Mutational analysis of a minibinder directed against TsaE

The target was the tRNA threonylcarbamoyladenosine biosynthesis protein TsaE from the Parcubacteria group.

Target sequence: MFERLEIVTKTADETKKTAAALGIELKRERRQINALIIALEGHLGSGKTTFIQGLAEGMGVKENVLSPTFLILKQFFLKSGRYKNLYHIDAYRLKNPGEMIELGFKDLINDPENIIVIEWADKIRKILLKDTIWIKFYNLGGDKRKILINLKLKIQNSKP

Starting minibinder sequence: MSIREEYRAAGRQVSSALDRLLDLKDAAREEGDPELERQAEQAVDRFIVLFAFLFRLRTYVPDD

This is the structural model for those sequences.
């Protein structure tokens, strides 16, 4: 049975603060085999880019974070903690998941020192791991957004 | 109630409380009470932190 956490934010600042808090907590998750993958879906203007800016800030990224639509993939170095890299992927322009494989995606997901955040992730859903964190965004008008974060409670996800 | 059900219930309660705190902040602004607005915003920020921690807690919740 599918379960989720929900927050309704009323301003872009609240969306960014929520993402920053999640970034702080997600950096504390332990991975032994695979990267931590965060998959975002929602329409254009639904708050995904604001959320990624907050997420990256919470993970300690000092650089301006812009969607890498032209490059498809951008790497940021993480200075402390369990993870060494944040990869920001924008799948909007991909024709098929095979293009991600050609960019070396399998090596990225097989590295537990990576956090990978993906915009338009539904376009590559079939190559994502089962324990991927899915976050769906809805524009409720103005700056108001509904953010749904899927919970994966079918099995324990912790590893020794 | 199972651990899984208690976790779900906690998630719903935190989400609901956060919605109410956001409304309190807005009400304080509309009433022109800047100290209450500042305090409500601090409460919102703390609940956002709790919300994020609760999400990480999912990794410890067993499947019944």

All structures, and all judgements that a mutation strengthened, weakened or maintained binding, were computed rather than measured.

(1) The starting design, the first template, was changed from Leu22 to Asp, Phe51 to His and Pro62 to Asp. Binder Leu22 had rested against target Glu14, and Phe51 against target Leu5, Glu6, Ile7 and Ile149; Pro62 had no lasting contact. The mutant's predicted binding was greatly diminished, and it could not be placed reliably on the target. An acid beside Glu14 and a polar ring among hydrophobic residues were both plausible causes.

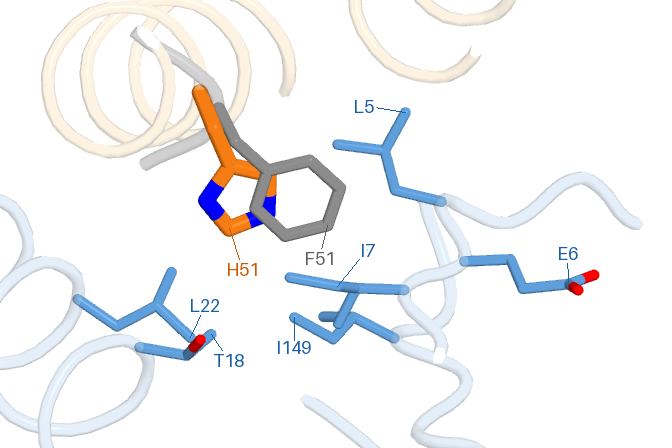
Phe51 to His, overlaid on the template pose, with the old side chain gray, the new one orange, and target residues including Leu5, Ile7 and Ile149 blue. Dashes in these pictures mark polar contacts in a single prediction; some don't hold up in repeat predictions, and the text doesn't count them.

(2) The mutations Leu22 to Ile and Phe53 to Val altered binder residues touching target Glu14 and Glu25, respectively. With both in place, predicted binding rose, and this variant became the template. Ile22 reached target Lys10 as well as Glu14, Val53 retained its partner, and binder Phe51 gained target Thr18. The branched isoleucine may have fitted better against the aliphatic portions of its charged neighbours, although neither mutation was tested alone.

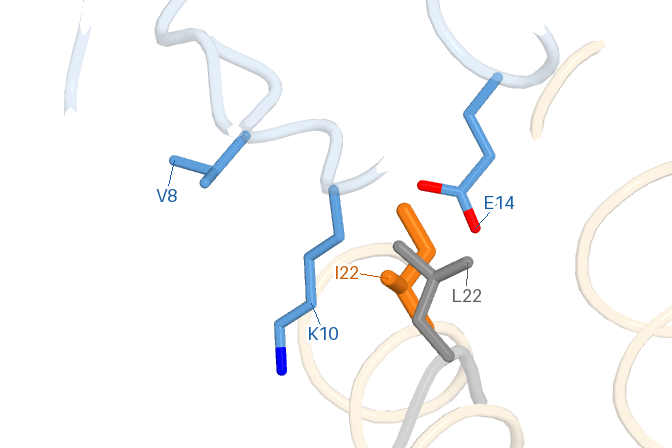
Leu22 to Ile, with target Val8, Lys10 and Glu14.

(3) Ser2 to Thr was paired with Phe51 to Leu. Binder Ser2 had no consistent partner, whereas Phe51 lay against target Leu5, Glu6, Ile7, Thr18 and Ile149. The variant showed a loss of predicted affinity and was discarded. Leu51 retained only Leu5 and Ile7, while binder Leu18 and Ala52 lost target Ile7 and Leu22, respectively. Leucine probably could not cover the surface occupied by the broader aromatic ring.

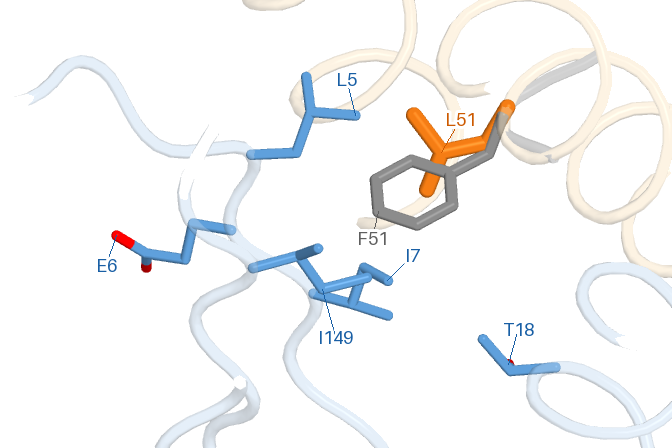
Phe51 to Leu, with target Leu5, Glu6, Ile7, Thr18 and Ile149.

(4) Phe55 to Ile replaced a ring lodged among target Leu5, Leu22, Leu26, Ile133, Ile149 and Leu151. The binder bearing it was predicted to perform about like the template, which was kept. Ile55 no longer reached Leu26 or Ile133, but binder Val61 formed a backbone hydrogen bond with target Lys154, and binder Pro62 met target Gln156. These tail contacts may have offset the reduced hydrophobic packing.

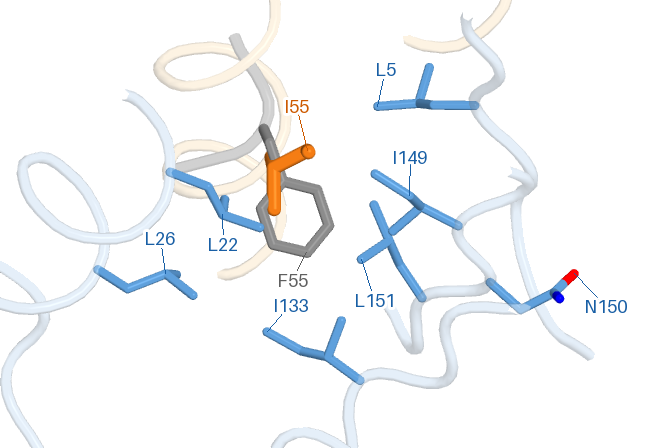
Phe55 to Ile, among target Leu5, Leu22, Leu26, Ile133, Ile149 and Leu151.

(5) Tyr7 to Met changed a residue of the first helix that lay across target Leu151 and Leu153. After this mutation, the binder was expected to bind far more loosely, and the template stood. Met7 only grazed Leu151, suggesting that a slender, flexible chain, although hydrophobic, could not replace a flat ring spanning both leucines.

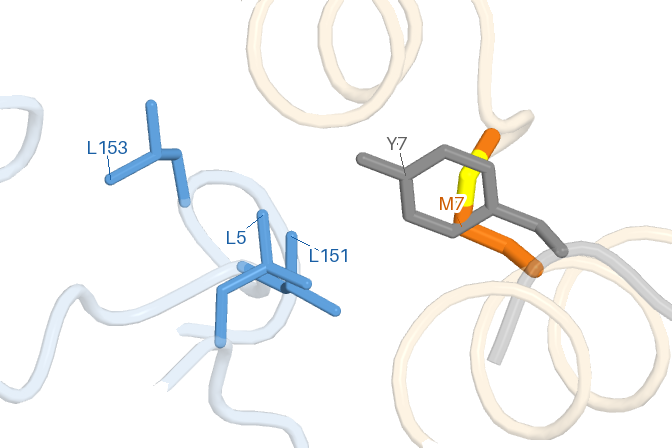
Tyr7 to Met, with target Leu5, Leu151 and Leu153.

(6) Phe55 to Ile, in the hydrophobic cluster of trial 4, was combined with Arg56 to Tyr. Binder Arg56 had formed a salt bridge with target Glu25 and touched target Arg28 and Glu29. Predicted affinity decreased sharply relative to the template, which was retained. No dependable binding orientation emerged. Since Ile55 alone had been tolerated, the likely cause was replacement of the salt-bridging arginine, either by itself or together with the smaller neighbour.

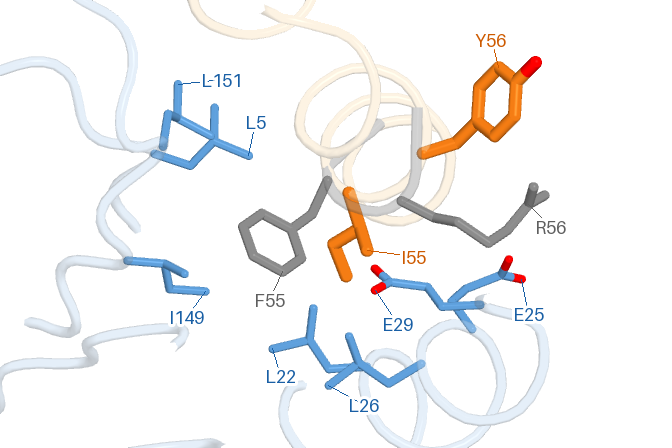
Arg56 to Tyr and Phe55 to Ile, overlaid on the template pose near target Leu22, Glu25, Leu26 and Glu29.

(7) Arg8 to Lys exchanged the binder residue that lay against target Glu3 and formed a salt bridge with it. The mutant's predicted binding was essentially preserved, and the template was unchanged. Lys8 reproduced both interactions, so either long, positive side chain appeared adequate.

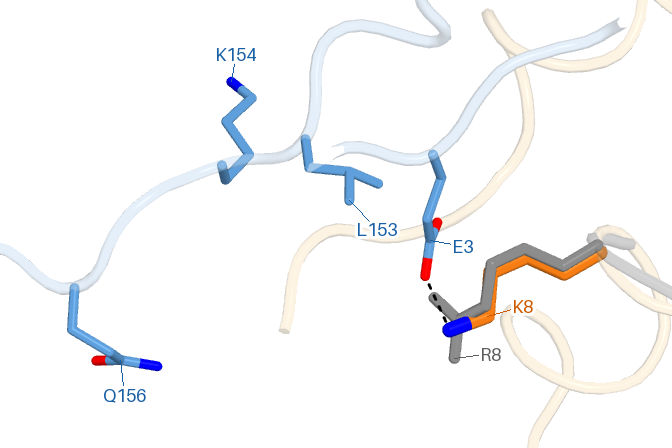
Arg8 to Lys, with target Glu3, Leu153, Lys154 and Gln156.

(8) Tyr7 to Arg replaced the ring covering target Leu151 and Leu153. With arginine in place, modelled binding fell steeply, and the mutation was dropped. The binder's placement was too uncertain to assign contacts. Taken with the methionine variant, this suggested that the leucines favored an aromatic face over a flexible chain, whether neutral or charged.

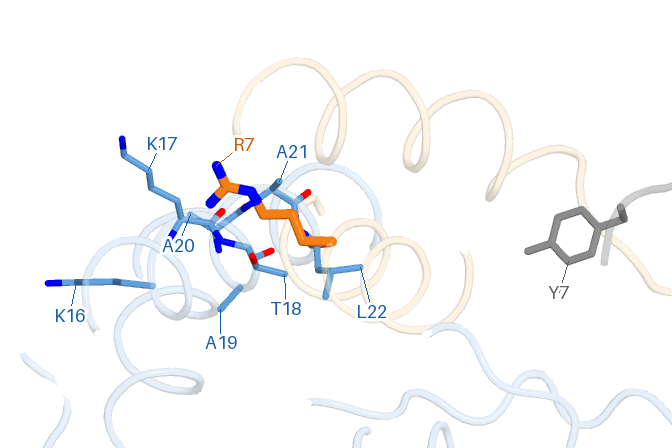
Tyr7 to Arg, overlaid on the template pose, with target Lys16 through Leu22.

(9) Ser2 to Pro, Ile22 to Arg and Arg56 to Ser were introduced together. Binder Ser2 lacked a regular contact, Ile22 touched target Lys10 and Glu14, and Arg56 paired with target Glu25. The variant suffered a large loss of predicted affinity and was set aside. No trustworthy complex was obtained. Arg22 may have been repelled by Lys10, and serine could not supply the salt bridge, but the effects were inseparable.

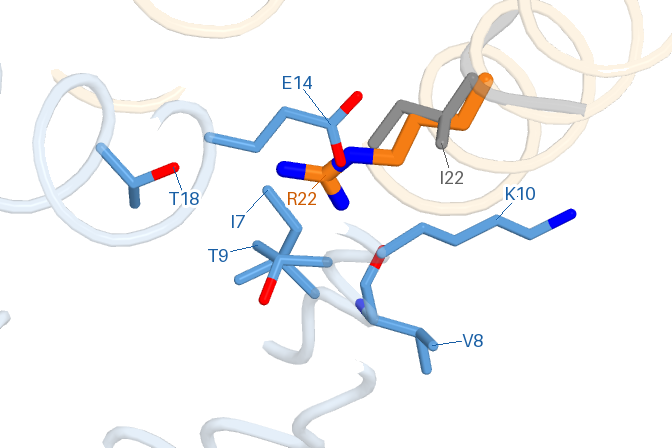
Ile22 to Arg, overlaid on the template pose near target Val8, Lys10 and Glu14.

(10) Lys25 to Leu and Glu41 to Met changed binder residues that formed salt bridges with target Glu14 and Lys17, respectively; Glu41 also lay near the like-charged target Asp13. The binder bearing them was predicted to underperform the template severely and was not retained. Its position on the target was unresolved. Charge pairing probably mattered along this polar stretch of target helix, and nonpolar side chains could not provide it.

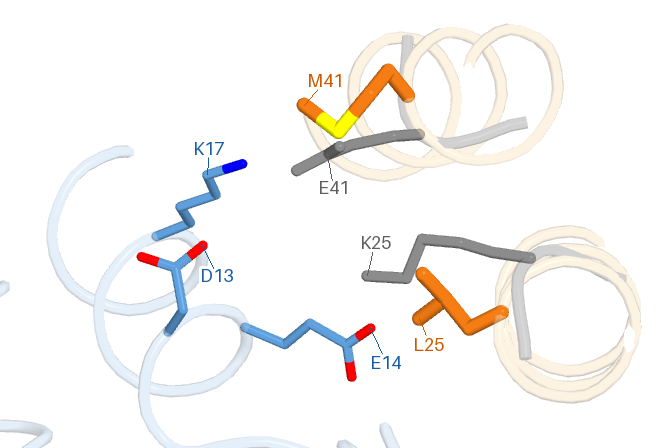
Lys25 to Leu and Glu41 to Met, overlaid on the template pose near target Asp13, Glu14 and Lys17.

(11) This trial combined Glu5 to Tyr, Arg58 to Lys and Thr59 to Asn. Binder Glu5 had no stable partner, Arg58 paired with target Glu29 while touching target Ile133 and Leu151, and Thr59 also contacted Glu29. After these mutations, the binder was expected to bind much more loosely, and the template remained. Lys58 kept the salt bridge but lost Ile133, Asn59 hydrogen-bonded to Glu29, and Tyr5 stayed unengaged. Binder Ala52 and Val53 both lost target Glu25, so poorer packing along the second helix may have been responsible.

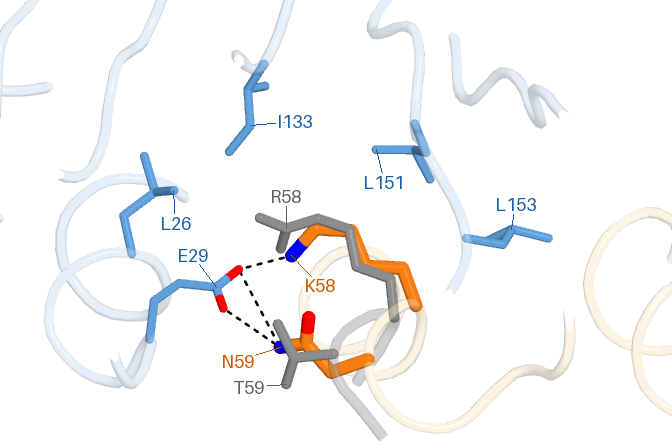
Arg58 to Lys and Thr59 to Asn, with target Glu29, Ile133 and Leu151.

(12) Arg8 to Asp, Asp19 to Tyr and Glu41 to Gln were tested jointly. Binder Arg8 and Glu41 had formed salt bridges with target Glu3 and Lys17, and Asp19 had sat near target Glu6. Computed affinity decreased greatly against the template, which was kept. The binder shifted: Asp8 touched Glu3, Tyr19 met target Val8, and Gln41 scarcely reached Lys17. Losing both charge pairs, with one becoming repulsive, probably outweighed the new packing.

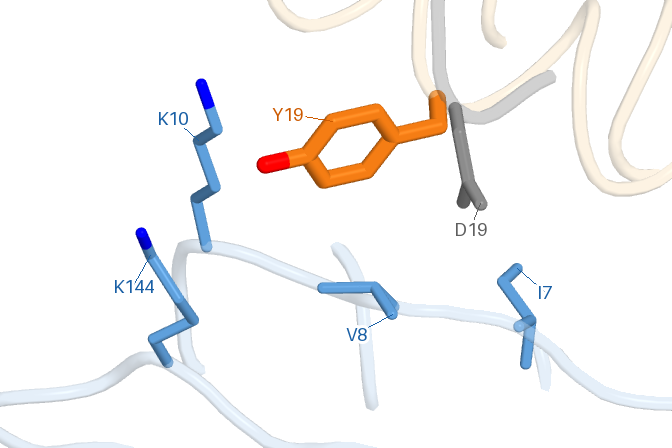
Asp19 to Tyr, with target Ile7, Val8, Lys10 and Lys144.

(13) The next mutations were Gly11 to Leu, Ser15 to Val and Gln42 to Arg. Binder Gly11 had only brushed target Leu5, Ser15 had hydrogen-bonded to the backbone of target Glu6, and Gln42 had no persistent contact. The mutant's predicted binding was enhanced, and it became the template. Leu11 settled against target Leu5 and Leu151, Val15 lightly touched target Glu6 and Ile7, and Arg42 remained unengaged. Binder Arg12 gained a salt bridge with target Glu3, while Phe51 exchanged target Leu5 and Glu6 for target Leu22. Filling the space left by glycine seemed the likeliest benefit, although no variant isolated it.

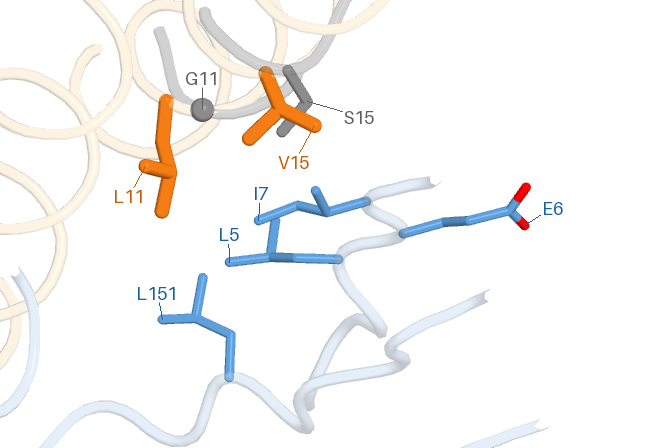
Gly11 to Leu and Ser15 to Val, with target Leu5, Glu6, Ile7 and Leu151.

(14) Ile22 to Gly, Ile48 to Tyr and Phe51 to Lys were combined. Binder Ile22 had touched target Lys10 and Glu14, Ile48 had met target Lys17, and Phe51 had lain among target Ile7, Leu22 and Ile149. With these in place, predicted binding fell drastically, and none was kept. No credible bound arrangement was found. Burying a charge among hydrophobic residues was probably costly, though helix destabilization by glycine or crowding by tyrosine could have contributed.

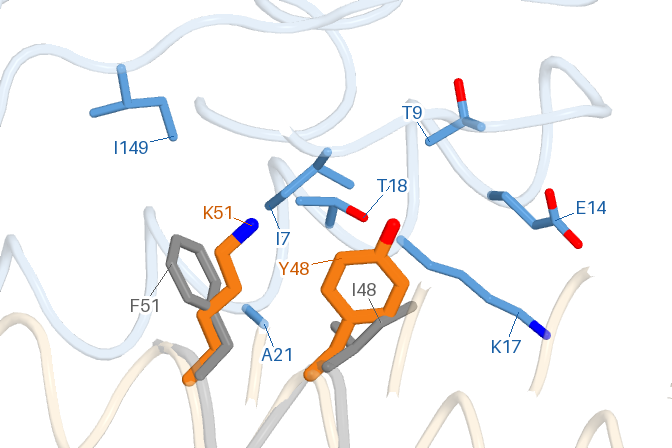
Ile48 to Tyr and Phe51 to Lys, overlaid on the template pose near target Ile7, Lys17, Thr18 and Ile149.

(15) Asp19 to Asn altered a residue in marginal contact with target Glu6, Ile7 and Val8. The variant showed a gain in predicted affinity and became the template. Asn19 hydrogen-bonded to the backbone of Glu6 and Val8, and binder Val15 reached target Leu5, although some packing on target Leu151 and Leu153 was lost. Unlike a carboxylate, an amide both donates and accepts hydrogen bonds, which probably suited the exposed backbone of this target strand.

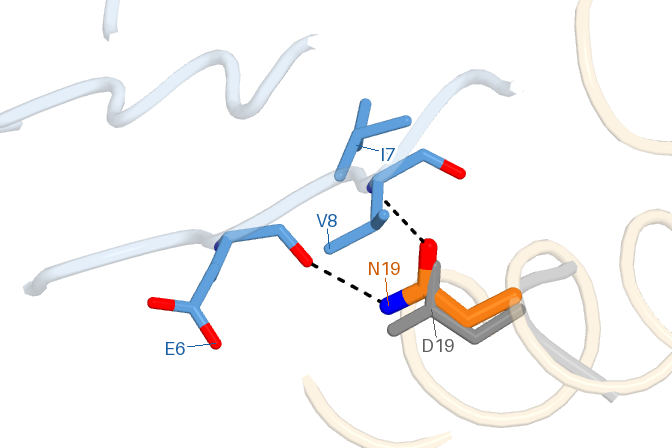
Asp19 to Asn, with target Glu6, Ile7 and Val8.

(16) Arg8 to Lys was paired with Thr59 to Val. Binder Arg8 had formed a salt bridge with target Glu3, and Thr59 had rested on target Glu29. The binder bearing both was predicted to perform much like the template and did not replace it. Both interactions survived, Lys8 touched target Leu153, and binder Tyr7 and Leu11 regained target Leu151. The threonine hydroxyl seemed dispensable, and the extra packing brought no evident advantage.

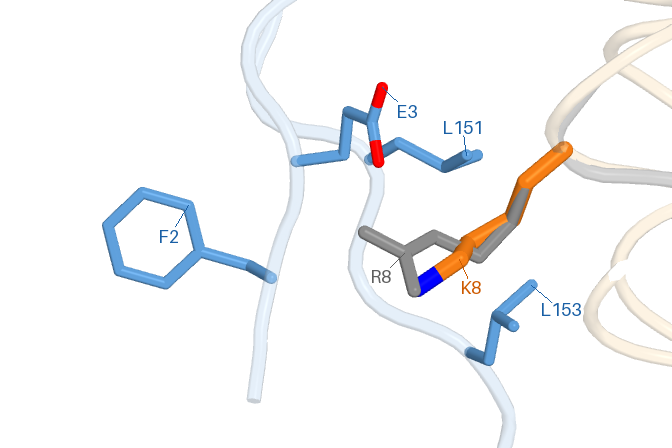
Arg8 to Lys, with target Phe2, Glu3, Leu151 and Leu153.

(17) Arg4 to Phe, Ile48 to His and Asp63 to Gln were introduced. Binder Arg4 had contacted target Leu153, Ile48 had met target Lys17, and Asp63 had skimmed target Lys154 through Gln156. After these mutations, far looser binding was expected, and the template stood. Phe4 added target Met1, His48 added target Thr18, and Gln63 hydrogen-bonded to the backbone of target Leu153 and Lys154. Binder Ile22 and Asp45 lost packing on target Glu14 and Lys17, but the contacts did not readily explain so large a decline.

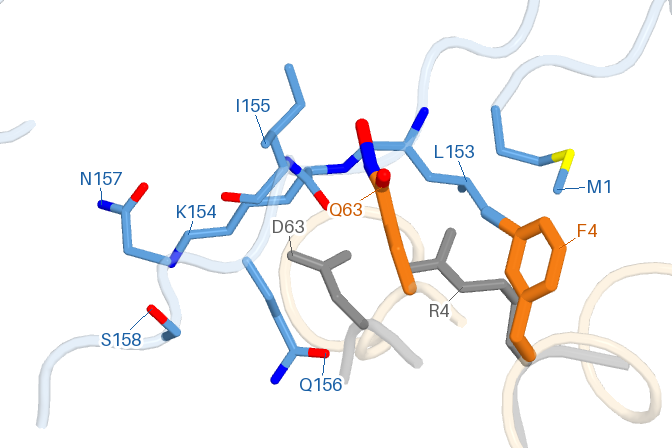
Asp63 to Gln and Arg4 to Phe, with target Met1, Leu153, Lys154 and Ile155.

(18) Val49 to Ala and Asp63 to Pro accompanied the reversion Val53 to Phe. Binder Val49 had grazed target Ala21, Val53 had rested on target Glu25, and Asp63 had lightly touched target Lys154, Ile155 and Gln156. Predicted affinity increased relative to the template, and all three were carried forward. Pro63 packed against those three loop residues, Ala49 and Phe53 kept their predecessors' contacts, binder Tyr7 and Leu11 regained target Leu151, and Phe51 regained target Leu5. Proline may have steadied the binder's tail, though its individual contribution was unknown.

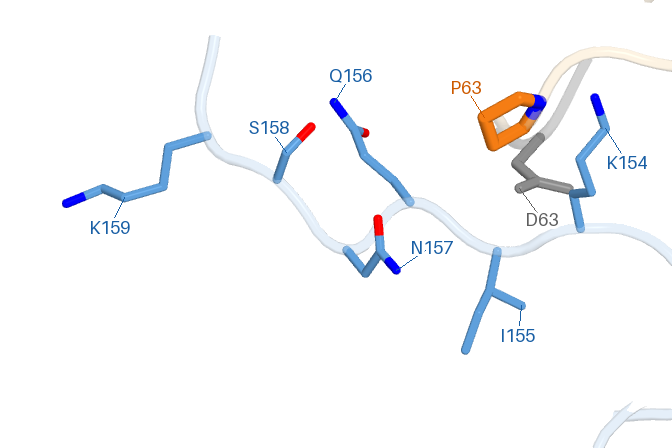
Asp63 to Pro, with target Lys154 through Lys159.

(19) Val61 to Ile enlarged a binder tail residue lying against target Leu153. The mutant's predicted binding was approximately preserved, and the template was kept. Ile61 touched the same leucine, so the added carbon apparently found nothing further to engage.

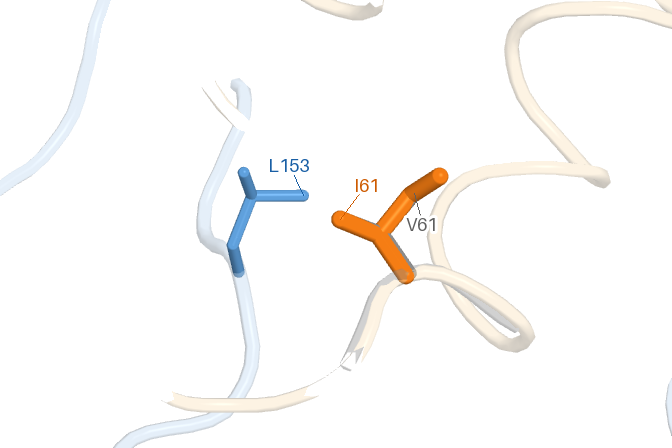
Val61 to Ile, with target Leu153.

The best design came from trial 18 and was predicted to bind far better than the start. It carried Gly11 to Leu, Ser15 to Val, Asp19 to Asn, Leu22 to Ile, Gln42 to Arg, Val49 to Ala and Asp63 to Pro.

Final sequence: MSIREEYRAALRQVVSALNRLIDLKDAAREEGDPELERQAERAVDRFIALFAFLFRLRTYVPPD

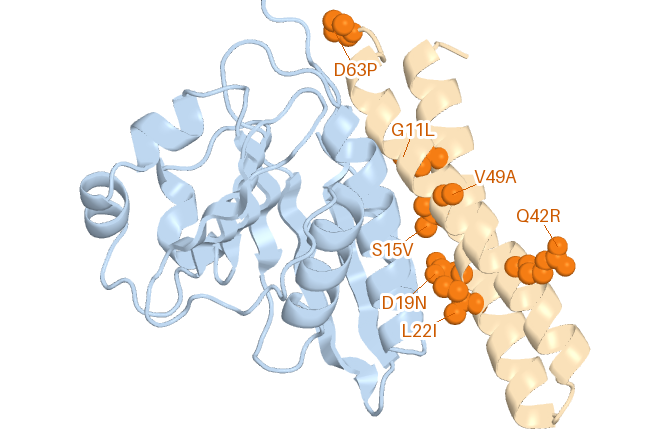
The final complex, with the target pale blue, the binder pale orange, and side chains differing from the start as orange spheres.

The predictions favored broad hydrophobic coverage of target Leu5, Ile7, Leu22, Ile149, Leu151 and Leu153. Aromatic rings were preferred at binder positions 7 and 51, whereas position 55 accepted phenylalanine or isoleucine. Binder Leu11, Ile22 and Pro63 extended the packing, although each arrived alongside other mutations. The one improvement traced to a single mutation was an amide at position 19, hydrogen-bonded to the target's strand backbone.

Around this core, the predictions favored complementary charges: binder Arg12, or a basic residue at position 8, facing target Glu3; binder Asp23 and Asp26 facing target Lys10; binder Lys25 facing target Glu14; binder Glu41 and Asp45 facing target Lys17; and binder Arg56 and Arg58 facing target Glu25 and Glu29. They disfavored flexible chains at position 7 and, on the less direct evidence of combined mutations, smaller or polar residues at position 51, charged residues or glycine at 22, polar rings at 48, and removal of the peripheral salt bridges.